Fitting a nanobody to a bacterial iron transporter

This site on a bacterial iron transporter posed a mixed chemical problem: exposed leucines and prolines lay among arginines, a histidine and a glutamate. Covering the greasy surface also meant taking water away from polar groups, which is costly unless they find new partners.

Target sequence: MTVLGDLDPGQRARVQHVRCEPRVRRRLLEMGLLPGTEIEVIRRAPMGDPIEVRLRGYSLSLRHAEAAGVEVSPRSESVRAGRPSTASPLPAE

Starting nanobody: QVQLVESGGGLVQAGGSLRLSCAASGSVSNIDIWGWYRQAPGKQRELVAAITFAGTLAYADSVKGRFTLSRDNAKNTVYLQMNSLKPEDTAVYYCNVKMDRDYWGQGTQVTVSS

Folding the sequences together gives this model.
């Protein structure tokens, strides 16, 4: 099981559970951090706290304790390392 | 304490439909997230569908367009309508409520035969 707090900058993941304490959970839900949400870790502060993540159209800063309460499934990157294609790639799903 | 009672699982042919129900009872208060997760043998438990306190719906990509989650606040129940079922949907489906803590149902088996 992977939590948001374990991700490095540049990693993407999809939220599976928001298990923070109720007040934190409610705030995160109101800000759009829902089960099923795709996120990208943008940066981590030098001390590892806070963690900045991008949601669709905006960013959130999460404390380590908050990020540890967000269970995610890391996005497996589609293999594009082989050959990007001689034509423009189609939009991903 | 909150108790979750799941129903509606079973065996169904591919292409068929099932409707799962999850009724919450006990000291039910403000539910932040109510949803369904599933676990197939040898795989991790994964989100299927969830609804938030504000009524926002979330679905796993693999079920979008086929599954519909709805909530009946008067009965403290959520329903998962599963249409166009595939063998890949075979799993134990668990109801989950996030309130003062996480509550889980015992799971209900859904088996989709080809």
């Amino acid at each position: 099981m992977t939590v948001l707090g374990d991700l490095d900058p540049g990693q993407r993941a999809r939220v599976q559970h928001v298990r923070c304490e109720p007040r934190v959970r409610r705030r995160l839900l109101e800000m759009g951090l829902l089960p099923g949400t795709e996120i990208e870790v943008i940066r981590r502060a030098p001390m590892g706290d806070p963690i900045e993540v991008r949601l669709r159209g905006y960013s959130l800063s999460l404390r380590h304790a908050e990020a540890a309460g967000v269970e995610v499934s890391p996005r497996s990157e589609s293999v594009r390392a082989g050959r990007p294609s001689t034509a423009s790639p189609l939009p991903a799903e | 304490q909150v108790q979750l009672v799941e129903s509606g699982g079973g065996l169904v042919q591919a292409g068929g439909s099932l409707r799962l129900s999850c009724a919450a009872s006990g000291s039910v208060s403000n539910i932040d997230i109510w949803g369904w997760y599933r676990q197939a043998p040898g795989k991790q438990r994964e989100l299927v569908a969830a609804i938030t306190f504000a009524g926002t719906l979330a679905y796993a990509d693999s079920v979008k367009g086929r599954f519909t989650l709805s909530r009946d606040n008067a009965k403290n129940t959520v329903y998962l309508q599963m249409n166009s079922l595939k063998p890949e949907d075979t799993a134990v489906y668990y109801c989950n409520v996030k309130m003062d803590r996480d509550y889980w149902g015992q799971g209900t088996q859904v088996t989709v035969s080809s």

All structures and binding effects here, however reasonable they look, were computed rather than measured. Numbering is sequential along each chain, with no antibody scheme. Mutations were always in the nanobody, and each variant was made from and compared with the best design so far, the incumbent.

1. D32->G/F53->S changed two loops. In CDR1, D32 had formed salt bridges with target R25 and R26, while F53 in CDR2 had rested on target R26, L29 and E30. The pair was predicted to destabilize the complex. No reliable pose emerged, and the lost charge, the lost ring or both could have been responsible.

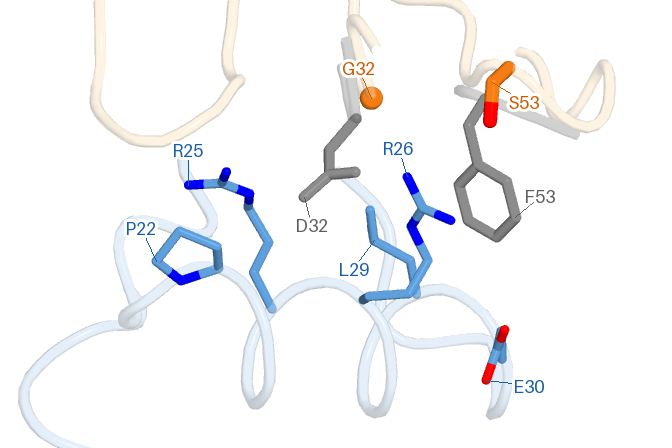
D32->G/F53->S overlaid on the earlier pose, with old side chains gray, new ones orange, and target P22, R25, R26, L29 and E30 blue. Only one of the repeated predictions is pictured each time, with dashes for its possible hydrogen bonds; the text goes by what most predictions agree on, which may be fewer bonds.

2. A54->S/T56->I altered CDR2, where A54 had no consistent partner and T56 lay against target L34. The prediction was a less stable complex. The variant could not be placed with confidence, so contacts offered no explanation.

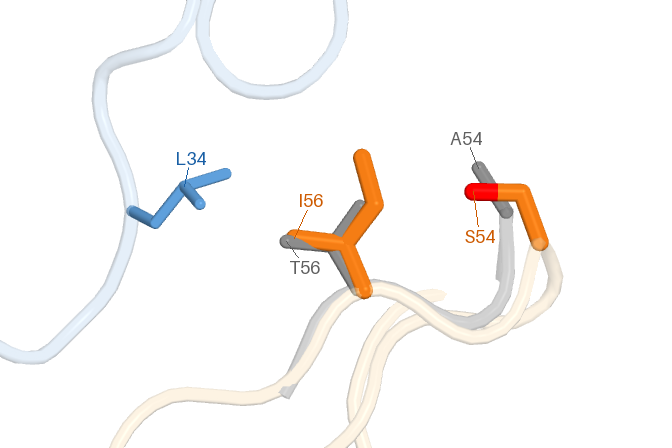
A54->S/T56->I overlaid on the earlier pose, beside target L34.

3. F53->M replaced the ring lying on target R26, L29 and E30 with a flexible chain. This was predicted to destabilize the complex. The pose was uncertain, but methionine may have covered that helix less well than a flat ring.

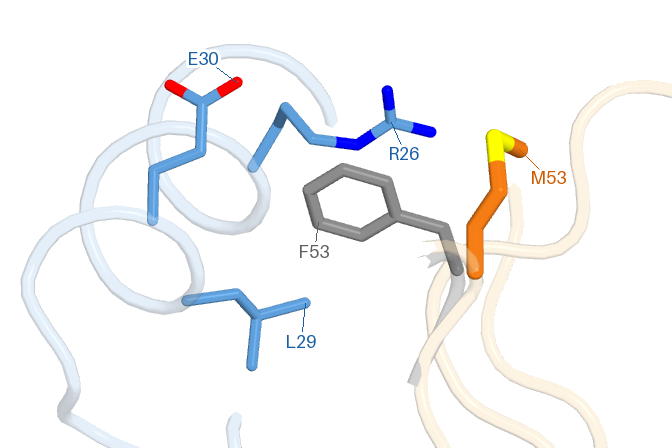
F53->M overlaid on the earlier pose, with target R26, L29 and E30.

4. K98->Q neutralized a CDR3 lysine that had hydrogen-bonded to target H17 and touched H17, V18 and R25. Predicted to stabilize the complex, it became the incumbent. Q98 stayed against H17 and R25 and hydrogen-bonded to the V18 backbone, while binder D102 traded its salt bridge with target R19 for a hydrogen bond to H17. Removing positive charge near arginines probably helped.

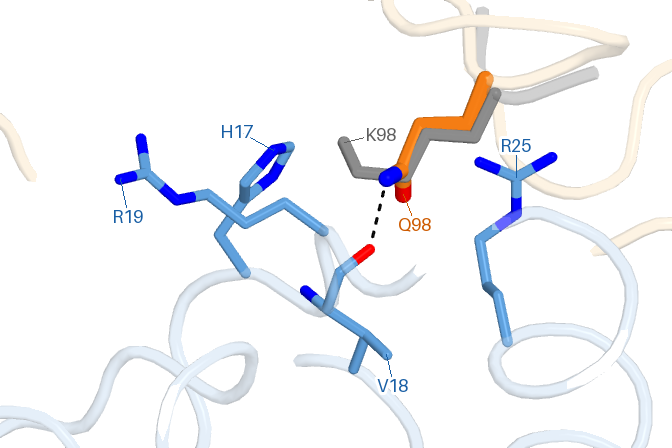
K98->Q among target H17, V18, R19 and R25.

5. Q98->R replaced that glutamine, with its contacts to target H17, V18 and R25. Destabilization was predicted. No dependable pose was found, but with lysine and arginine both trailing glutamine, charge repulsion was a reasonable inference.

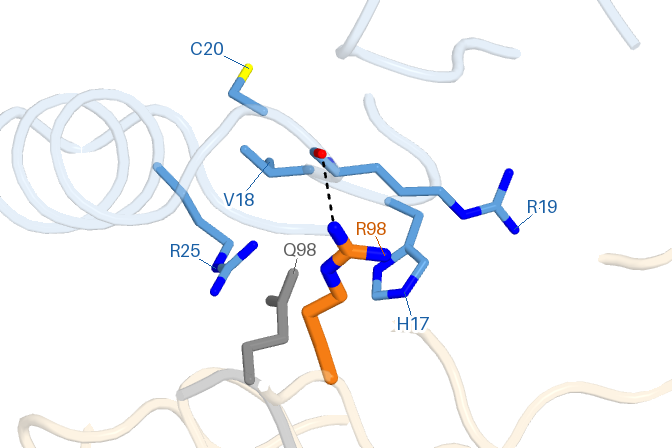
Q98->R with target H17, V18, R19 and R25.

6. F53->Y/A54->S added two hydroxyls to CDR2. In the incumbent, F53 touched only target R26, and A54 had no lasting contact. Together they were predicted to stabilize the complex, and both were kept. Y53 reached target L29 as well as R26, while S54 found no steady partner. Broader ring packing may have helped, though neither mutation was tested alone.

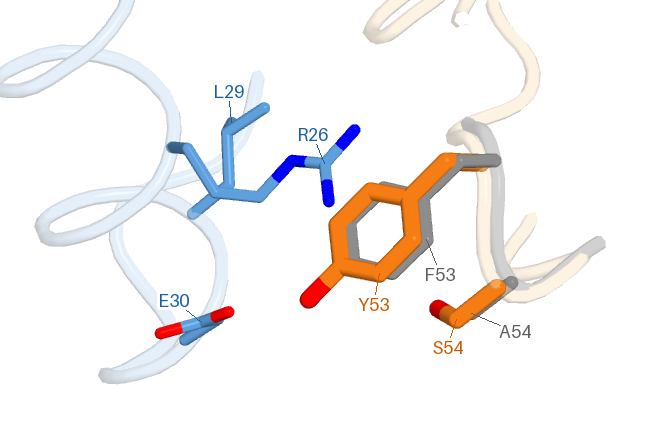
F53->Y/A54->S beside target R26, L29 and E30.

7. N96->Y/D102->E enlarged two CDR3 residues near target H17, which N96 had grazed and D102 had hydrogen-bonded. This variant was predicted to destabilize the complex greatly. Crowding around the histidine was conceivable, but there was no trustworthy pose to check.

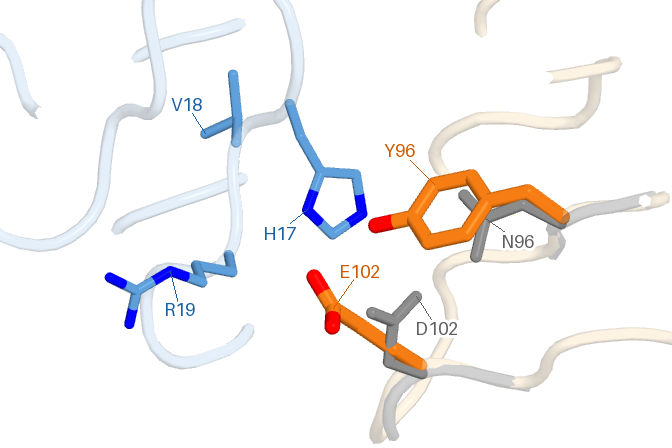
N96->Y/D102->E overlaid on the earlier pose, with target H17, V18 and R19.

8. Y53->R exchanged the ring on target R26 and L29 for a cation. The complex was predicted to lose stability. R53 sat close to R26, suggesting repulsion, and binder Q98 lost its bond to the target V18 backbone.

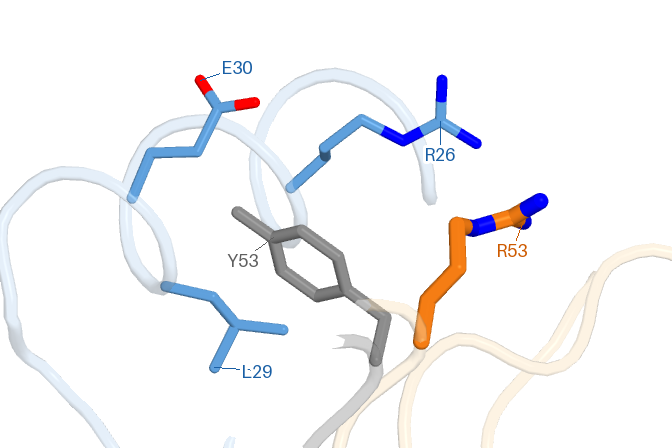
Y53->R with target R26, L29 and E30.

9. T56->I/A58->N changed CDR2 where T56 touched target L34 and A58 only brushed target P35 and G36. A large stabilization was predicted, making this the incumbent. In a shifted pose, I56 lay against target E30 and L34, and N58 touched L34 while hydrogen-bonding to target T37, R56 and the P35 backbone. Binder I33 also reached L34, and binder T52 engaged target L29 and E30. This network apparently outweighed the loss of hydrogen bonds from framework Y37 and L47 to target Q16.

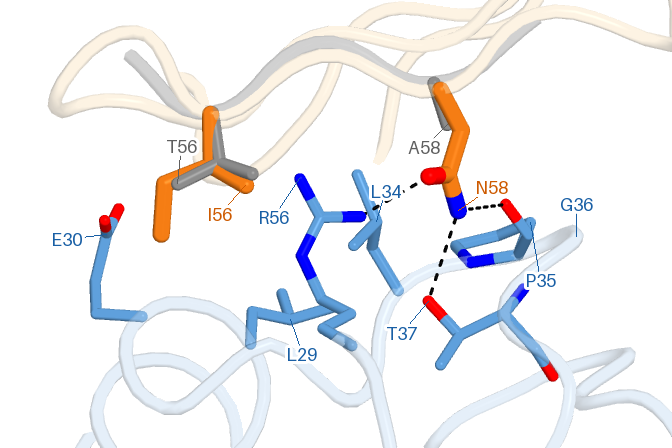
T56->I/A58->N, with the old binder overlaid on the new pose, near target E30, L34, P35, T37 and R56.

10. D32->Y/L57->D removed the acid paired with target R25 and R26 and placed one in CDR2, where the L57 backbone bonded to target R56. The combination was predicted to destabilize the complex. Y32 lay on target P22 and R26, and D57 merely kept the backbone bond. Losing D32's salt bridges was a likely cost, although binder D102 switched from target R19 to R25.

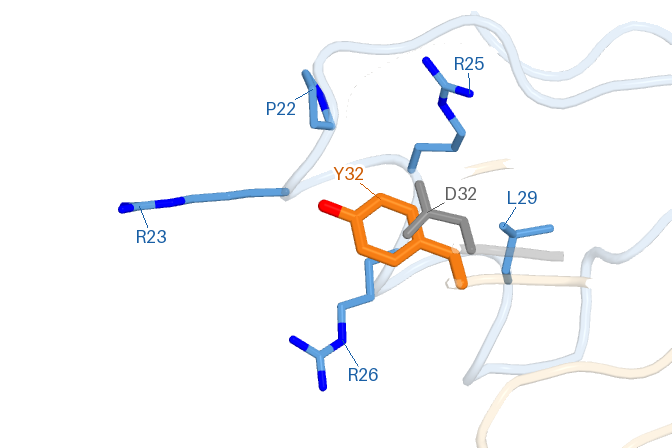
D32->Y with target P22, R25 and R26.

11. Y53->F/S54->E altered a ring resting on target R26 and a serine that by now hydrogen-bonded to target E30 through both backbone and side chain. Predicted stability fell sharply. F53 still covered the helix, but E54 sat near E30, and binder T52 and I56 lost their E30 contacts. Repulsion between the acids seemed the likeliest cause, though it was not isolated.

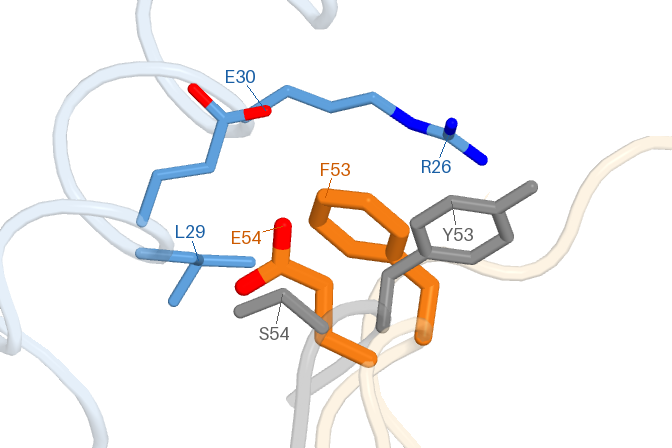
Y53->F/S54->E beside target R26, L29 and E30.

12. D102->E lengthened the CDR3 acid, which in this incumbent bonded to target H17 and again paired with R19. Predicted stability was essentially unchanged, and D102 stayed. E102 only skimmed both partners, perhaps offset by a new bond from binder Q98 to H17. This cast suspicion on N96->Y in variant 7, albeit in a different background.

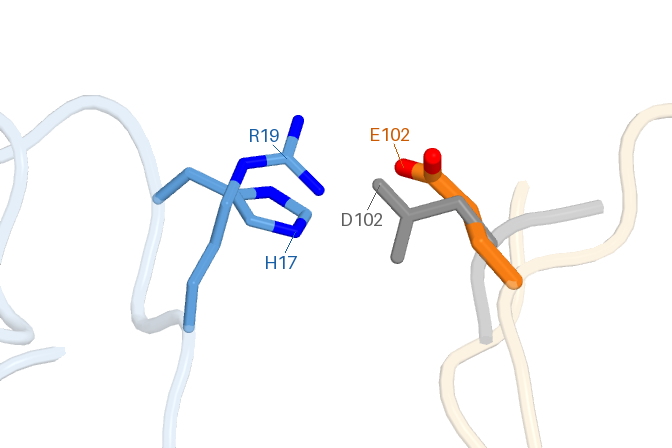
D102->E with target H17 and R19.

13. I31->L/Y53->P changed a CDR1 residue that grazed target R26 and the tyrosine that lay on R26 and bonded through its backbone to target E30. These mutations were predicted to destabilize the complex. L31 had no steady contact, P53 scarcely reached target L29, and binder D32 lost its R26 salt bridge. Proline lacks both an aromatic ring and a backbone NH, which plausibly contributed.

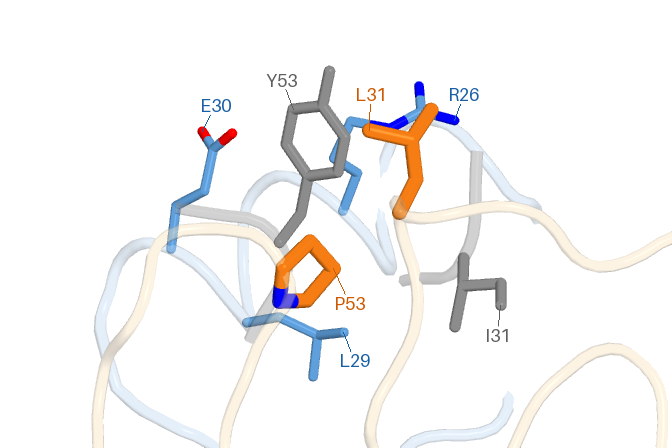
I31->L/Y53->P with target R26, L29 and E30.

14. D100->E extended a CDR3 acid in marginal contact with target R25. It was predicted neither to stabilize nor to destabilize the complex appreciably, and was not kept. E100 remained just as peripheral, which probably explained the indifference.

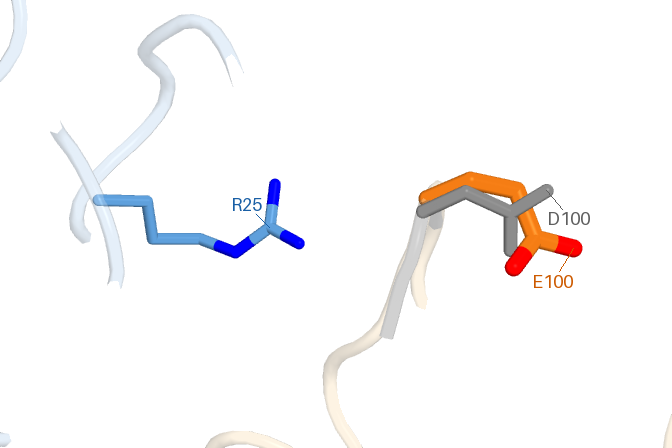
D100->E near target R25, with the old binder overlaid on the new pose.

15. D32->E/I33->W enlarged two CDR1 residues: D32 had paired with target R25 and R26, and I33 had nestled against target L29, L34 and P35. Strong destabilization was predicted. The pose moved, E32 kept only the R25 salt bridge, and W33 reached target V18 and R25 but left L34. Binder T52 and Y53 lost their bonds to target E30, suggesting that the added bulk displaced CDR2.

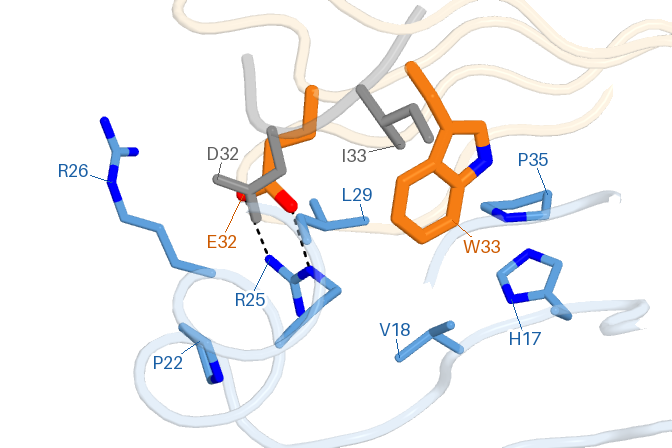
D32->E/I33->W among target V18, R25, R26, L29 and P35.

16. I56->T restored threonine where isoleucine lay against target E30 and L34. This single mutation was predicted to destabilize the complex severely. T56 touched only L34, binder I33 lost that leucine, and binder T52 and Y53 lost their E30 hydrogen bonds. Isoleucine probably seated the loop, though variant 2 suggested that its value depended on neighbors such as N58.

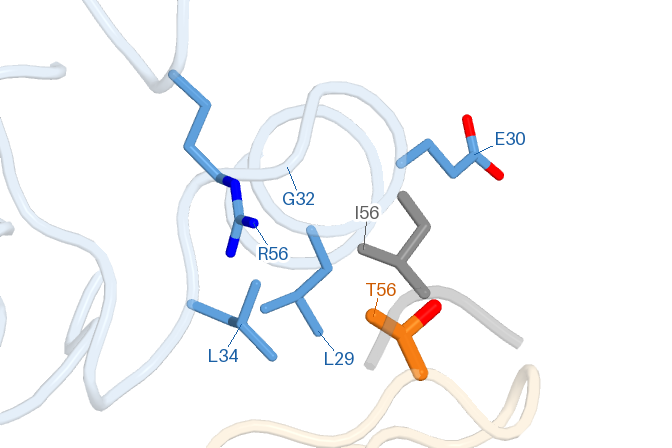
I56->T with target L29, E30, L34 and R56.

The best design was variant 9, carrying F53->Y/A54->S/T56->I/A58->N/K98->Q. Its interface was confidently modelled, and its complex was predicted to be far more stable than the starting one.

Final nanobody: QVQLVESGGGLVQAGGSLRLSCAASGSVSNIDIWGWYRQAPGKQRELVAAITYSGILNYADSVKGRFTLSRDNAKNTVYLQMNSLKPEDTAVYYCNVQMDRDYWGQGTQVTVSS

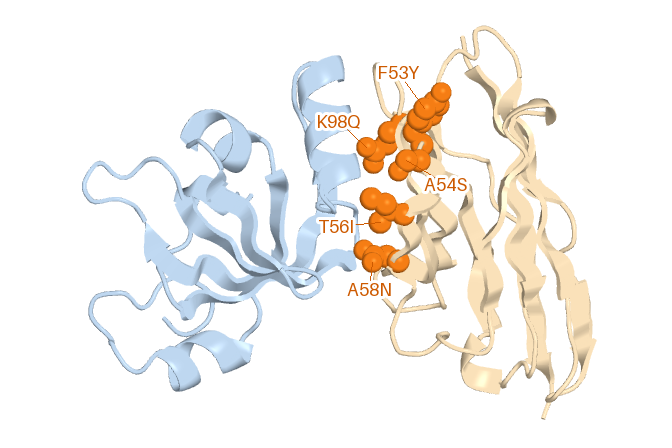
The whole final complex, with the target pale blue, the nanobody pale orange and the mutated side chains as orange spheres.

For this target, the predictions favored an interface centered on CDR2: an aromatic ring at 53 against target R26, small hydrogen-bond donors at 52 and 54 around target E30, and isoleucine at 56 over target L34, accompanied by asparagine at 58 bonding to target P35, T37 and R56. In CDR1 they favored a short acid at 32 facing target R25 and R26, and a moderately sized hydrophobe at 33 on the leucine and proline patch. In CDR3 they preferred neutral glutamine at 98 and accepted either acid at 100 and 102. They disfavored positive charge at 53 or 98, methionine at 53 and, judging only from paired mutations, an acid at 54, proline at 53 and bulky rings at 32, 33 or 96.